Scientist: The target is the flavin reductase from Hyphomonadaceae, and both chains are numbered straight along the sequence shown.
Target sequence: MTNDSQSFRAAMAQLGSAVCILSTGGPAGRYGITASAVTAVSDDPPSLIVCVNRNSGANAAIKTNGRLCVNVLSCDQETVSAAFSNPSVVPARRFDTGEWQDSPIGNPVLAETAAYFDCEVDKAVEYGTHTVFFCKALDISVSQATTCLIYQGRAYHKIEGFG
Starting nanobody: QVQLQESGGGVVGPGGSLRLACAFSGRIDDYYTLAWFRQTPGEERDFVAAINLKNGITSYGDFVEGRFTITRDNAKNTVNLQMNFLKPEDTADYYCAAWNPRRYSKEYVYWGQGTQVTVSS

The two are predicted to dock like this:
Amino acid sequence: MTNDSQSFRAAMAQLGSAVCILSTGGPAGRYGITASAVTAVSDDPPSLIVCVNRNSGANAAIKTNGRLCVNVLSCDQETVSAAFSNPSVVPARRFDTGEWQDSPIGNPVLAETAAYFDCEVDKAVEYGTHTVFFCKALDISVSQATTCLIYQGRAYHKIEGFG
Amino acid sequence: QVQLQESGGGVVGPGGSLRLACAFSGRIDDYYTLAWFRQTPGEERDFVAAINLKNGITSYGDFVEGRFTITRDNAKNTVNLQMNFLKPEDTADYYCAAWNPRRYSKEYVYWGQGTQVTVSS
């Protein structure tokens, strides 16, 4: 009970994370989901992992399309985060929020983000309730004009630093 | 150019099994995805299953519900669909398809000619 899933979720809620949208396009159509389980793996080659629940439609779509973009939300994009985490919004209608363009490999890419990583999926590992996708970044963009959106304590936060 | 040829369709009773094969040939770029779709008269094609040739990642349409398995046979250059516990609603033309996810072009999905599966009630 004390080290059960309730305690795990409570502790994870304290871990502040950048809010991202995982977006994919291709034969399975467009799918996107709000996520924070994203971390770097290697810089040579540029690689990261993302973890996606096996029950999410985004999971199957990423597997079918073989690619995804990690869109690191700017501090002003909490409405996009809300839209892509709302289970009542059908997948295609989530993209009505925010301005999206297709990357050369076919992933939806969100405008005005803090950064994005346009990736191919290189490996997938099933673990517990999730798939761990190993992603090779094919194109990377970084904004100098904004800071990212943080999720912590089940609330959104802006980064406030010395600059 | 990619060529795809389906085989293994036929007639089976409910609860039965069939194994479809898609033989592929021509220039398959490194990392093509091979897939199965199905189509009933008057409907759009439905996604059934896919496998990526490089990394082996598979995916399935929701209606599959664990009943079908897609595999690759490297020795025969085929992608196979094992279909178990077949239901009358699985009756359709089944098509093999191929595309390269690294060089996405909305213009290019290669299609086979199809093989008919009939599940008689």
Both the structures and the stronger-or-weaker calls are computed, the calls resting on how well each predicted interface scores, and none of it is measured. The first variant puts isoleucine in place of Thr33 in CDR1 and valine in place of Pro101 in CDR3. How does it compare with the starting design?

Colleague: It is expected to be a stronger binder, so both mutations carry forward and this variant becomes the parent. Thr33 has no steady contact with the target, whereas Ile33 lightly touches the target's Lys63, Thr64, Asn65 and Gly66. Pro101 makes a backbone hydrogen bond to the target's Arg67; Val101 rests against Gly66 instead. Elsewhere, binder Lys54 gains a salt bridge with target Asp122. A likely reason is the extra greasy surface at 33 and 101, though the two mutations can't be separated.

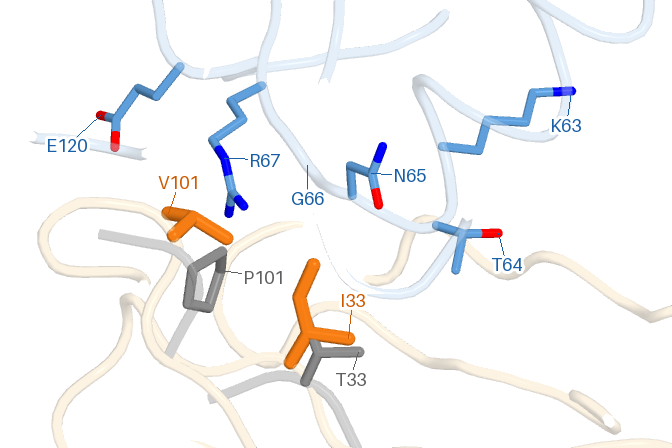
Close-up of isoleucine in place of Thr33 and valine in place of Pro101, with the old side chains gray, the new ones orange and target residues Lys63, Thr64, Asn65, Gly66, Arg67 and Glu120 blue. These views use one predicted model apiece and draw its polar contacts as dashes; some don't hold up in repeat predictions, and the text doesn't count them.

Scientist: Now two CDR3 mutations on that parent: tyrosine in place of Asn100 and valine in place of Arg102. What happens?

Colleague: This variant is expected to be a much weaker binder, and the parent stays. In the parent, Asn100 only grazes target Arg67, while Arg102 forms a salt bridge with Glu120 and lies against Leu138, despite sitting near the like-charged Lys136. The variant's placement is too uncertain for its contacts to be read. Valine carries no charge, so it can't replace the salt bridge, which probably contributes to the loss; the share due to Tyr100 is unknown.

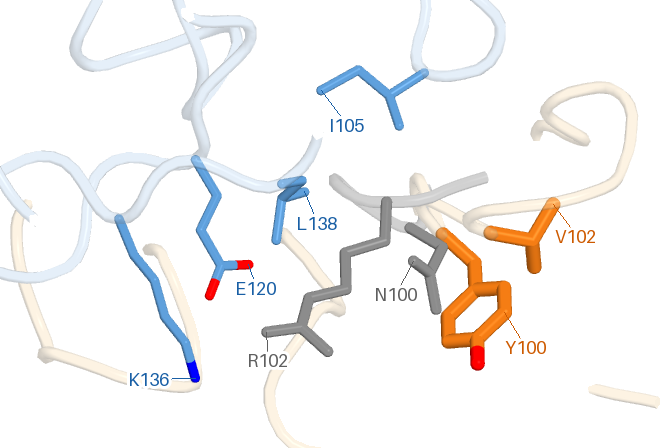
Close-up of valine in place of Arg102 and tyrosine in place of Asn100, the variant laid onto the earlier design's pose, with target residues Ile105, Glu120, Lys136 and Leu138.

Scientist: What if position 102 keeps its charge? The next variant has lysine in place of Arg102, along with isoleucine in place of Tyr31 in CDR1.

Colleague: A weaker binder is expected, so neither mutation is kept. Lys102 still pairs with target Glu120 and still touches Leu138, but it no longer packs along Glu120 as Arg102 does. Tyr31 also packs on Glu120, and Ile31 has no steady contact at all. The variant therefore holds the salt bridge but loses contact around it, which may be why it falls short.

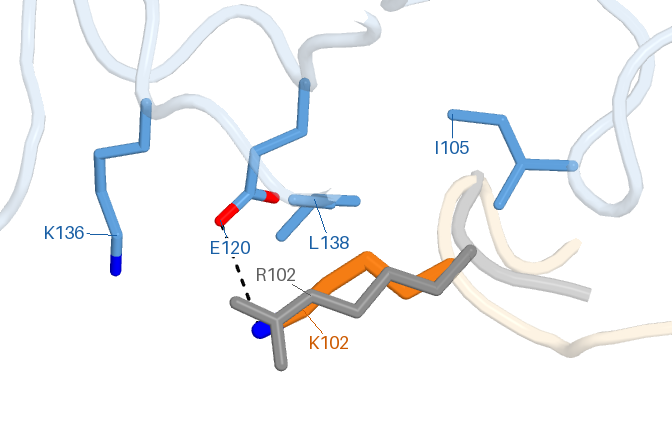
Close-up of lysine in place of Arg102, with target residues Ile105, Glu120, Lys136 and Leu138.

Scientist: Next come serine in place of Arg102 and threonine in place of Tyr104, both in CDR3.

Colleague: The prediction is a much weaker binder, and the parent is unchanged. Ser102 manages a hydrogen bond to target Glu120 but no salt bridge. Tyr104 packs on the target's Gly106, while the smaller Thr104 sits against Pro104. Binder Tyr32 picks up a hydrogen bond to Glu120, yet Tyr31 lets go of that residue and Lys54 loses its salt bridge with Asp122. Swapping charged pairing for neutral contacts is a plausible cause, shared in some unknown proportion with the change at 104.

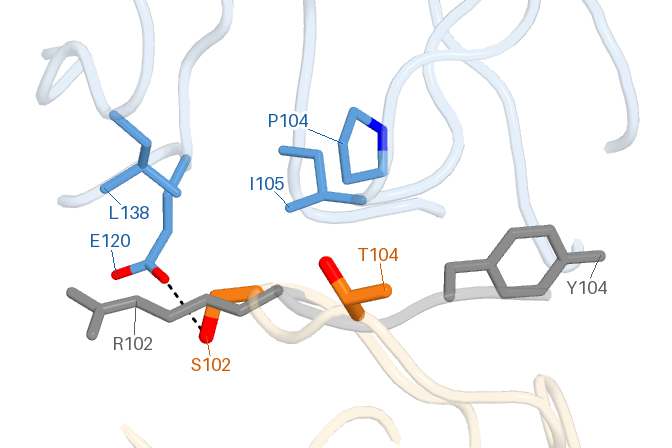
Close-up of threonine in place of Tyr104 and serine in place of Arg102, the old binder laid onto the new pose, with target residues Pro104, Ile105, Glu120 and Leu138.

Scientist: And a larger aromatic at 104? This variant has tryptophan in place of Tyr104, plus glycine in place of Ala50 in CDR2.

Colleague: That one is expected to be a weaker binder, so the parent stands. Trp104 packs on target Gly106 just as Tyr104 does. Ala50 only brushes target Thr64, and Gly50 loses even that. These small differences don't really explain the drop.

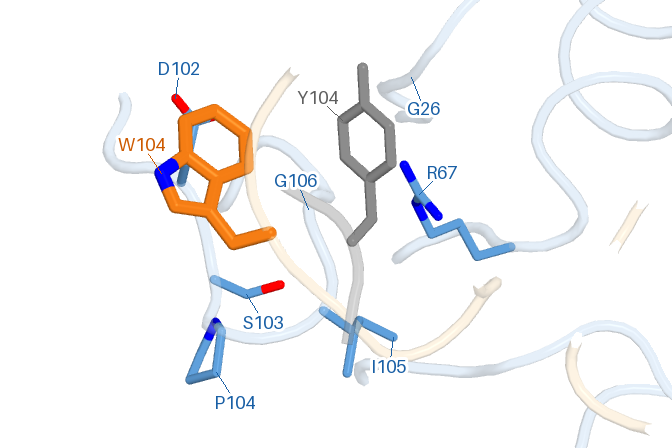
Close-up of tryptophan in place of Tyr104, with target residues Gly26, Arg67, Asp102, Ser103, Pro104, Ile105 and Gly106.

Scientist: Then arginine in place of Lys54 in CDR2, and histidine in place of Trp99 in CDR3.

Colleague: Here a stronger binder is expected, and with both mutations kept, it becomes the parent. Lys54 has a salt bridge with target Asp122; Arg54 reaches both Glu120 and Asp122, and its side chain also hydrogen-bonds to the backbone of Val121. Trp99 packs on target Pro27 and Thr64. His99 keeps Pro27, adds Asn65 and hydrogen-bonds through its side chain to the backbone of Thr64. Contact between binder Ser59 and target Lys63 is lost. The added polar and charged contacts plausibly outweigh that, but credit can't be split between the two mutations.

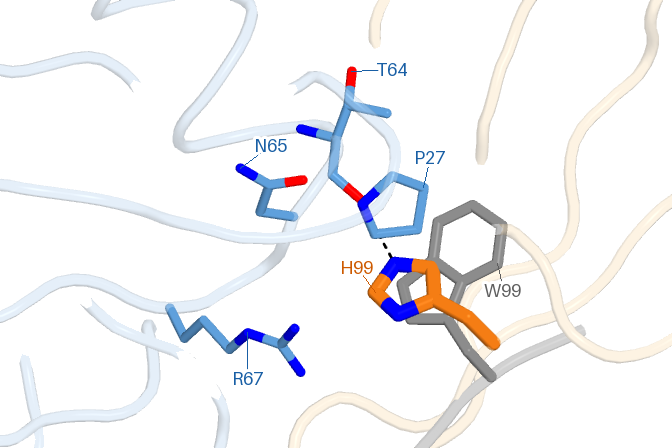
Close-up of histidine in place of Trp99, with target residues Pro27, Thr64, Asn65 and Arg67.

Scientist: Does a smaller polar residue serve at 99? The variant has asparagine in place of His99 and asparagine in place of Tyr31.

Colleague: It is expected to be a much weaker binder, and the parent remains. Asn99 still touches target Pro27 but loses Asn65 and the hydrogen bond to the backbone of Thr64. Tyr31's light touch on Glu120 disappears. Arg54 also gives up its salt bridge with Asp122, and the backbone of binder Arg103 drops its hydrogen bond to Arg67. Both replacements are smaller and lack an aromatic ring, which may leave the contacts too thin.

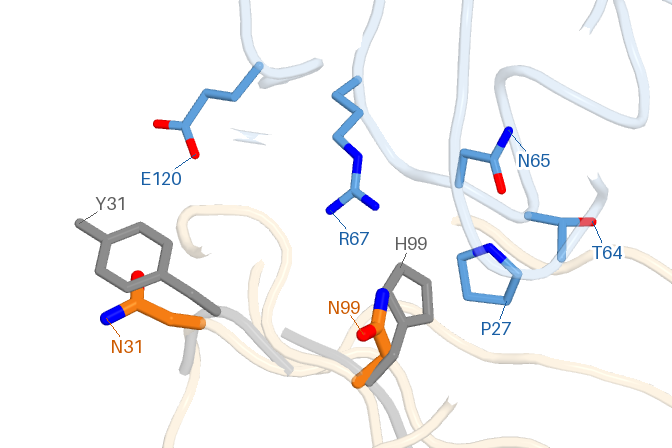
Close-up of asparagine in place of His99 and asparagine in place of Tyr31, with target residues Pro27, Thr64, Asn65, Arg67 and Glu120.

Scientist: The next pair is leucine in place of Ile33 and glutamine in place of Ala50.

Colleague: A weaker binder, by prediction, so the parent holds. Leu33 lightly touches the same four target residues as Ile33. Gln50 actually gains: its side chain hydrogen-bonds to the backbone of Lys63 and Thr64. But binder Phe47, a framework residue, comes off Thr64, and the backbone hydrogen bond from Arg103 to Arg67 goes. The longer Gln50 may be disturbing its surroundings, so local gains needn't help overall.

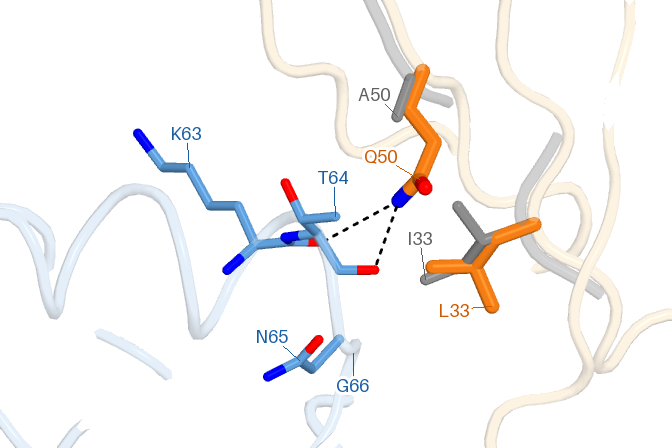
Close-up of leucine in place of Ile33 and glutamine in place of Ala50, with target residues Lys63, Thr64, Asn65 and Gly66.

Scientist: What about a charge at 33? This variant has aspartate in place of Ile33 and asparagine in place of Tyr108 in CDR3.

Colleague: Expect a much weaker binder; the parent is kept. Ile33 lightly touches Lys63 through Gly66 on the target, and Tyr108 packs on Pro27. No reliable placement is predicted for the variant, so its new contacts can't be described. Both mutations replace greasy or aromatic surface with something more polar, a reasonable suspect for the loss.

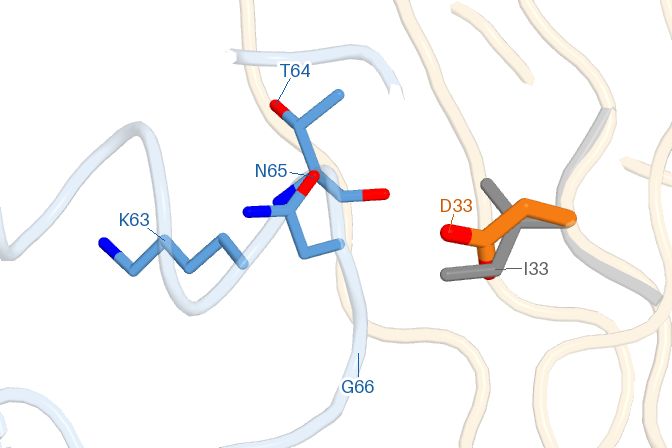
Close-up of aspartate in place of Ile33, the variant laid onto the earlier design's pose, with target residues Lys63, Thr64, Asn65 and Gly66.

Scientist: Now serine in place of Asp30 in CDR1, with histidine in place of Asn100 in CDR3.

Colleague: This variant is expected to be a stronger binder, and it becomes the parent with both mutations. The contacts don't say why. Position 30 has no steady contact before or after, and position 100 makes the same backbone hydrogen bond to target Arg67 with either residue.

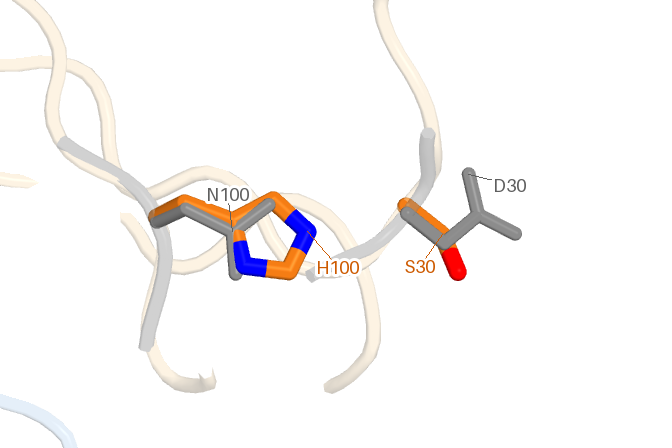
Close-up of histidine in place of Asn100 and serine in place of Asp30, with no target residue close enough to be drawn.

Scientist: Further along CDR3, take tyrosine in place of Ser105 and valine in place of Tyr108.

Colleague: The variant is expected to be a weaker binder, leaving the parent in place. Ser105 makes a backbone hydrogen bond to target Arg67. Tyr105 gives that up but packs on Gly25, Gly26, Pro27 and Gly106. Val108 loses Tyr108's contact with Pro27, although binder Phe37 moves onto that proline. More contact doesn't mean a better prediction here; losing the aromatic ring at 108 may matter, but the pair can't be untangled.

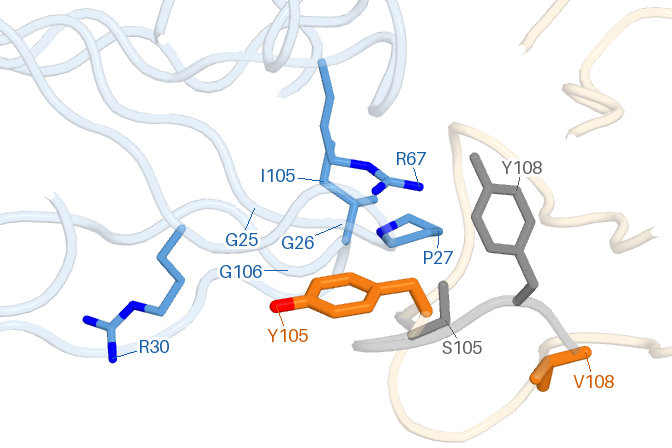
Close-up of tyrosine in place of Ser105 and valine in place of Tyr108, with target residues Gly25, Gly26, Pro27, Arg30, Arg67, Ile105 and Gly106.

Scientist: Then tyrosine in place of Ile57 in CDR2, and glutamate in place of Arg103 in CDR3.

Colleague: A much weaker binder is predicted, and the parent stays. Ile57 packs on target Lys63, Lys123 and Ala124, while Arg103 contributes a backbone hydrogen bond to Arg67. The variant has no dependable placement to compare. Tyrosine is bulkier than isoleucine and may not fit the same spot, but the charge reversal at 103 could equally be involved.

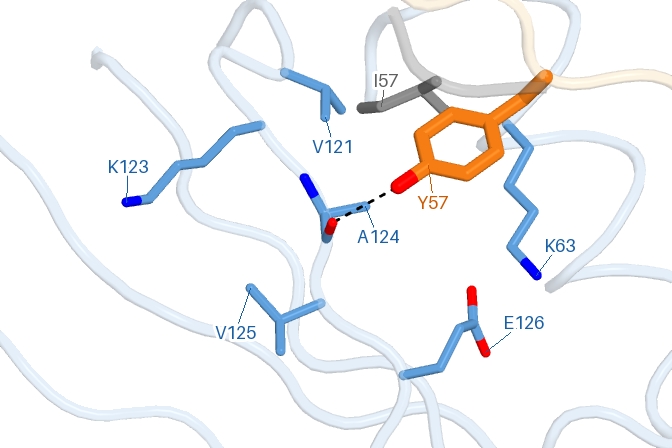
Close-up of tyrosine in place of Ile57, with target residues Lys63, Val121, Lys123, Ala124, Val125 and Glu126.

Scientist: Next, aspartate in place of Ser105 and tyrosine in place of Lys106, both in CDR3.

Colleague: It is expected to be a much weaker binder, so the parent is retained. Asp105 keeps the backbone hydrogen bond to target Arg67. Lys106 only skims Gly26, Pro27 and Asp102, whereas Tyr106 packs on Gly25, Gly26, Arg30 and Gly106 and hydrogen-bonds to the backbone of Gly106. On contacts alone this looks like a gain, so they don't explain the result. One possibility is charge: the pair removes a positive residue near target Asp102 and adds a negative one.

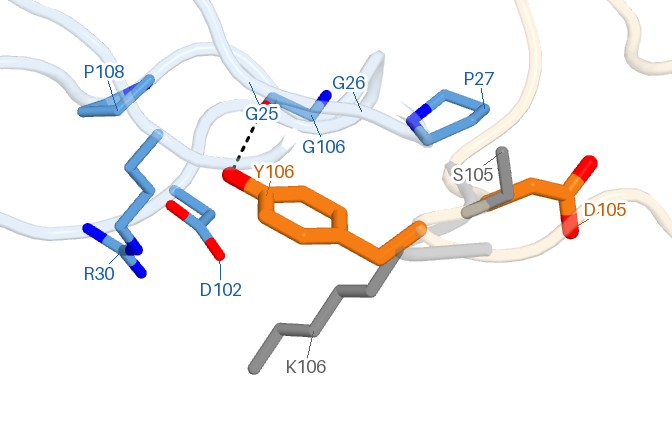
Close-up of tyrosine in place of Lys106 and aspartate in place of Ser105, with target residues Gly25, Gly26, Pro27, Arg30, Asp102, Gly106 and Pro108.

Scientist: And valine in place of Tyr104, with glycine in place of Ser105?

Colleague: A weaker binder is expected, and the parent is unchanged. Tyr104 now hydrogen-bonds to target Asp102 and packs on Asp102 and Gly106; Val104 touches only Ile105. Gly105 loses the backbone hydrogen bond to Arg67, as does Arg103, and Tyr108 comes away from Pro27. Valine can't supply tyrosine's hydroxyl or ring, which probably accounts for part of the drop.

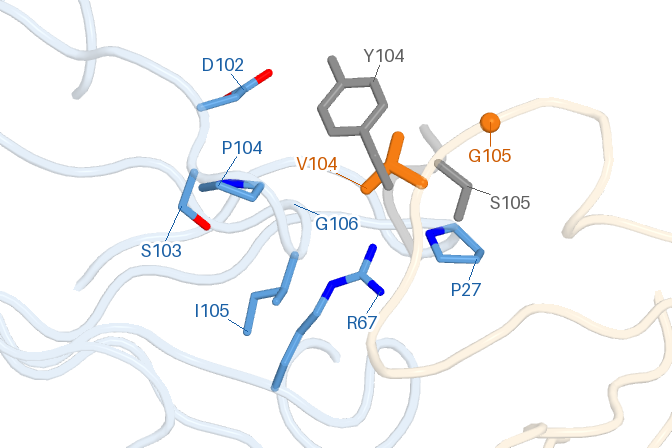
Close-up of valine in place of Tyr104 and glycine in place of Ser105, with target residues Pro27, Arg67, Asp102, Ser103, Pro104, Ile105 and Gly106.

Scientist: This variant has threonine in place of Ile33 and isoleucine in place of Arg102.

Colleague: It is expected to be a much weaker binder, and both mutations are dropped. Threonine is the starting residue at 33, so that half undoes an earlier change. Isoleucine at 102 can't form the salt bridge with target Glu120, a likely contributor. The placement is again too uncertain to show what replaces the old contacts.

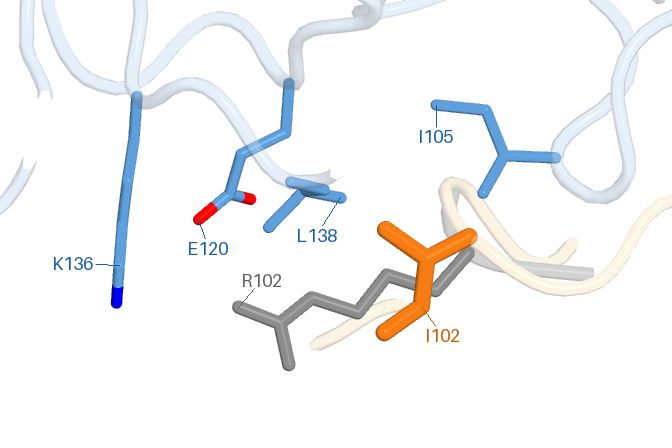
Close-up of isoleucine in place of Arg102, with target residues Ile105, Glu120, Lys136 and Leu138.

Scientist: Another reversal: proline in place of Val101, together with alanine in place of Ser105.

Colleague: Much weaker, by prediction, so the parent keeps Val101 and Ser105. Val101 packs on target Gly66 and makes a backbone hydrogen bond to Arg67, and Ser105 makes another to Arg67. The variant's pose is unreliable, so the cause stays open. Proline is more rigid than valine and may suit the present loop poorly, even though the starting design carried it.

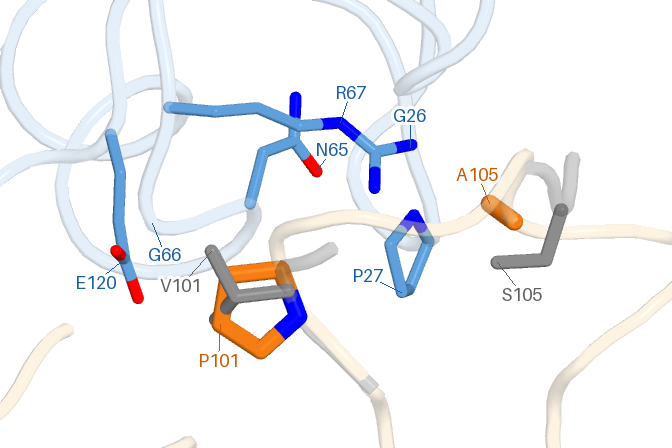
Close-up of proline in place of Val101 and alanine in place of Ser105, with target residues Gly26, Pro27, Asn65, Gly66, Arg67 and Glu120.

Scientist: Then glycine in place of Arg102 and arginine in place of Tyr104, which moves the positive charge along the loop.

Colleague: That is expected to be a much weaker binder, and the parent stays as it is. Gly102 barely meets target Ile105, and the salt bridge with Glu120 is gone. Arg104 packs on Asp102 but loses Tyr104's hydrogen bond to it and the contact with Gly106. Binder Lys106 gains a salt bridge with Asp102, evidently not enough to compensate. A charge facing Asp102 seems a poor substitute for one facing Glu120.

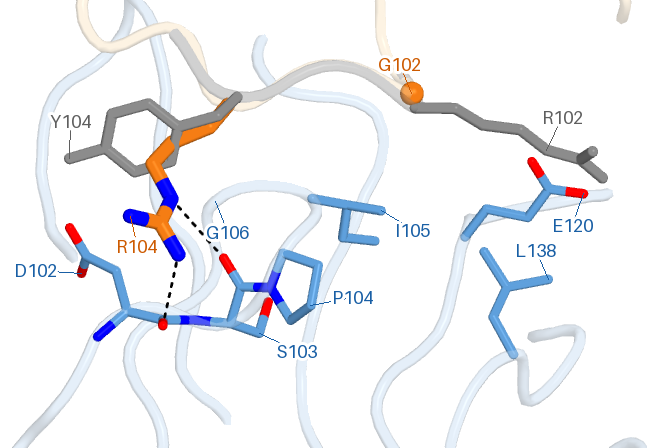
Close-up of arginine in place of Tyr104 and glycine in place of Arg102, with target residues Asp102, Ser103, Pro104, Ile105, Gly106, Glu120 and Leu138.

Scientist: Which design is the best overall, then?

Colleague: The parent that emerged with Ser30 and His100. It also carries Ile33, Arg54, His99 and Val101, and it is expected to be a much stronger binder than the starting design.
Best design: QVQLQESGGGVVGPGGSLRLACAFSGRIDSYYILAWFRQTPGEERDFVAAINLRNGITSYGDFVEGRFTITRDNAKNTVNLQMNFLKPEDTADYYCAAHHVRRYSKEYVYWGQGTQVTVSS

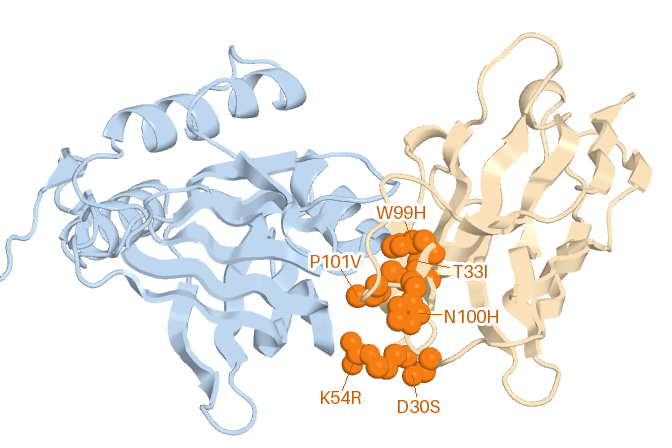
The whole final complex, target pale blue and binder pale orange, with the side chains that differ from the start as orange spheres.

Scientist: So what does this target want from a binder?

Colleague: The predictions favor a positive charge facing the target's Glu120 and Asp122. Arginine at 102 is the clearest case: lysine, serine, valine, isoleucine and glycine all came out weaker, though always with a second mutation. Arginine at 54 fits the same pattern.

Around target Lys63 to Gly66, they favor compact greasy side chains: isoleucine at 33 over threonine, leucine or aspartate, and isoleucine at 57 over tyrosine. Small Ala50 is better left alone. At 99, histidine did better than tryptophan or asparagine, touching Pro27 and Asn65 while bonding to the backbone of Thr64.

Tyrosine is favored at 104, beside target Asp102 and Gly106, and at 108, against Pro27. Between them, Val101 and Ser105 belong to a stretch whose backbone bonds to target Arg67, and every replacement tried at either in the later parent looked weaker.

What to avoid is losing the charge at 102, putting polar or charged residues at 33, or crowding 105 and 106 for extra contact. Since every variant changed two positions, each lesson is a lean, not a proof, and whether any of these designs really binds is unknown.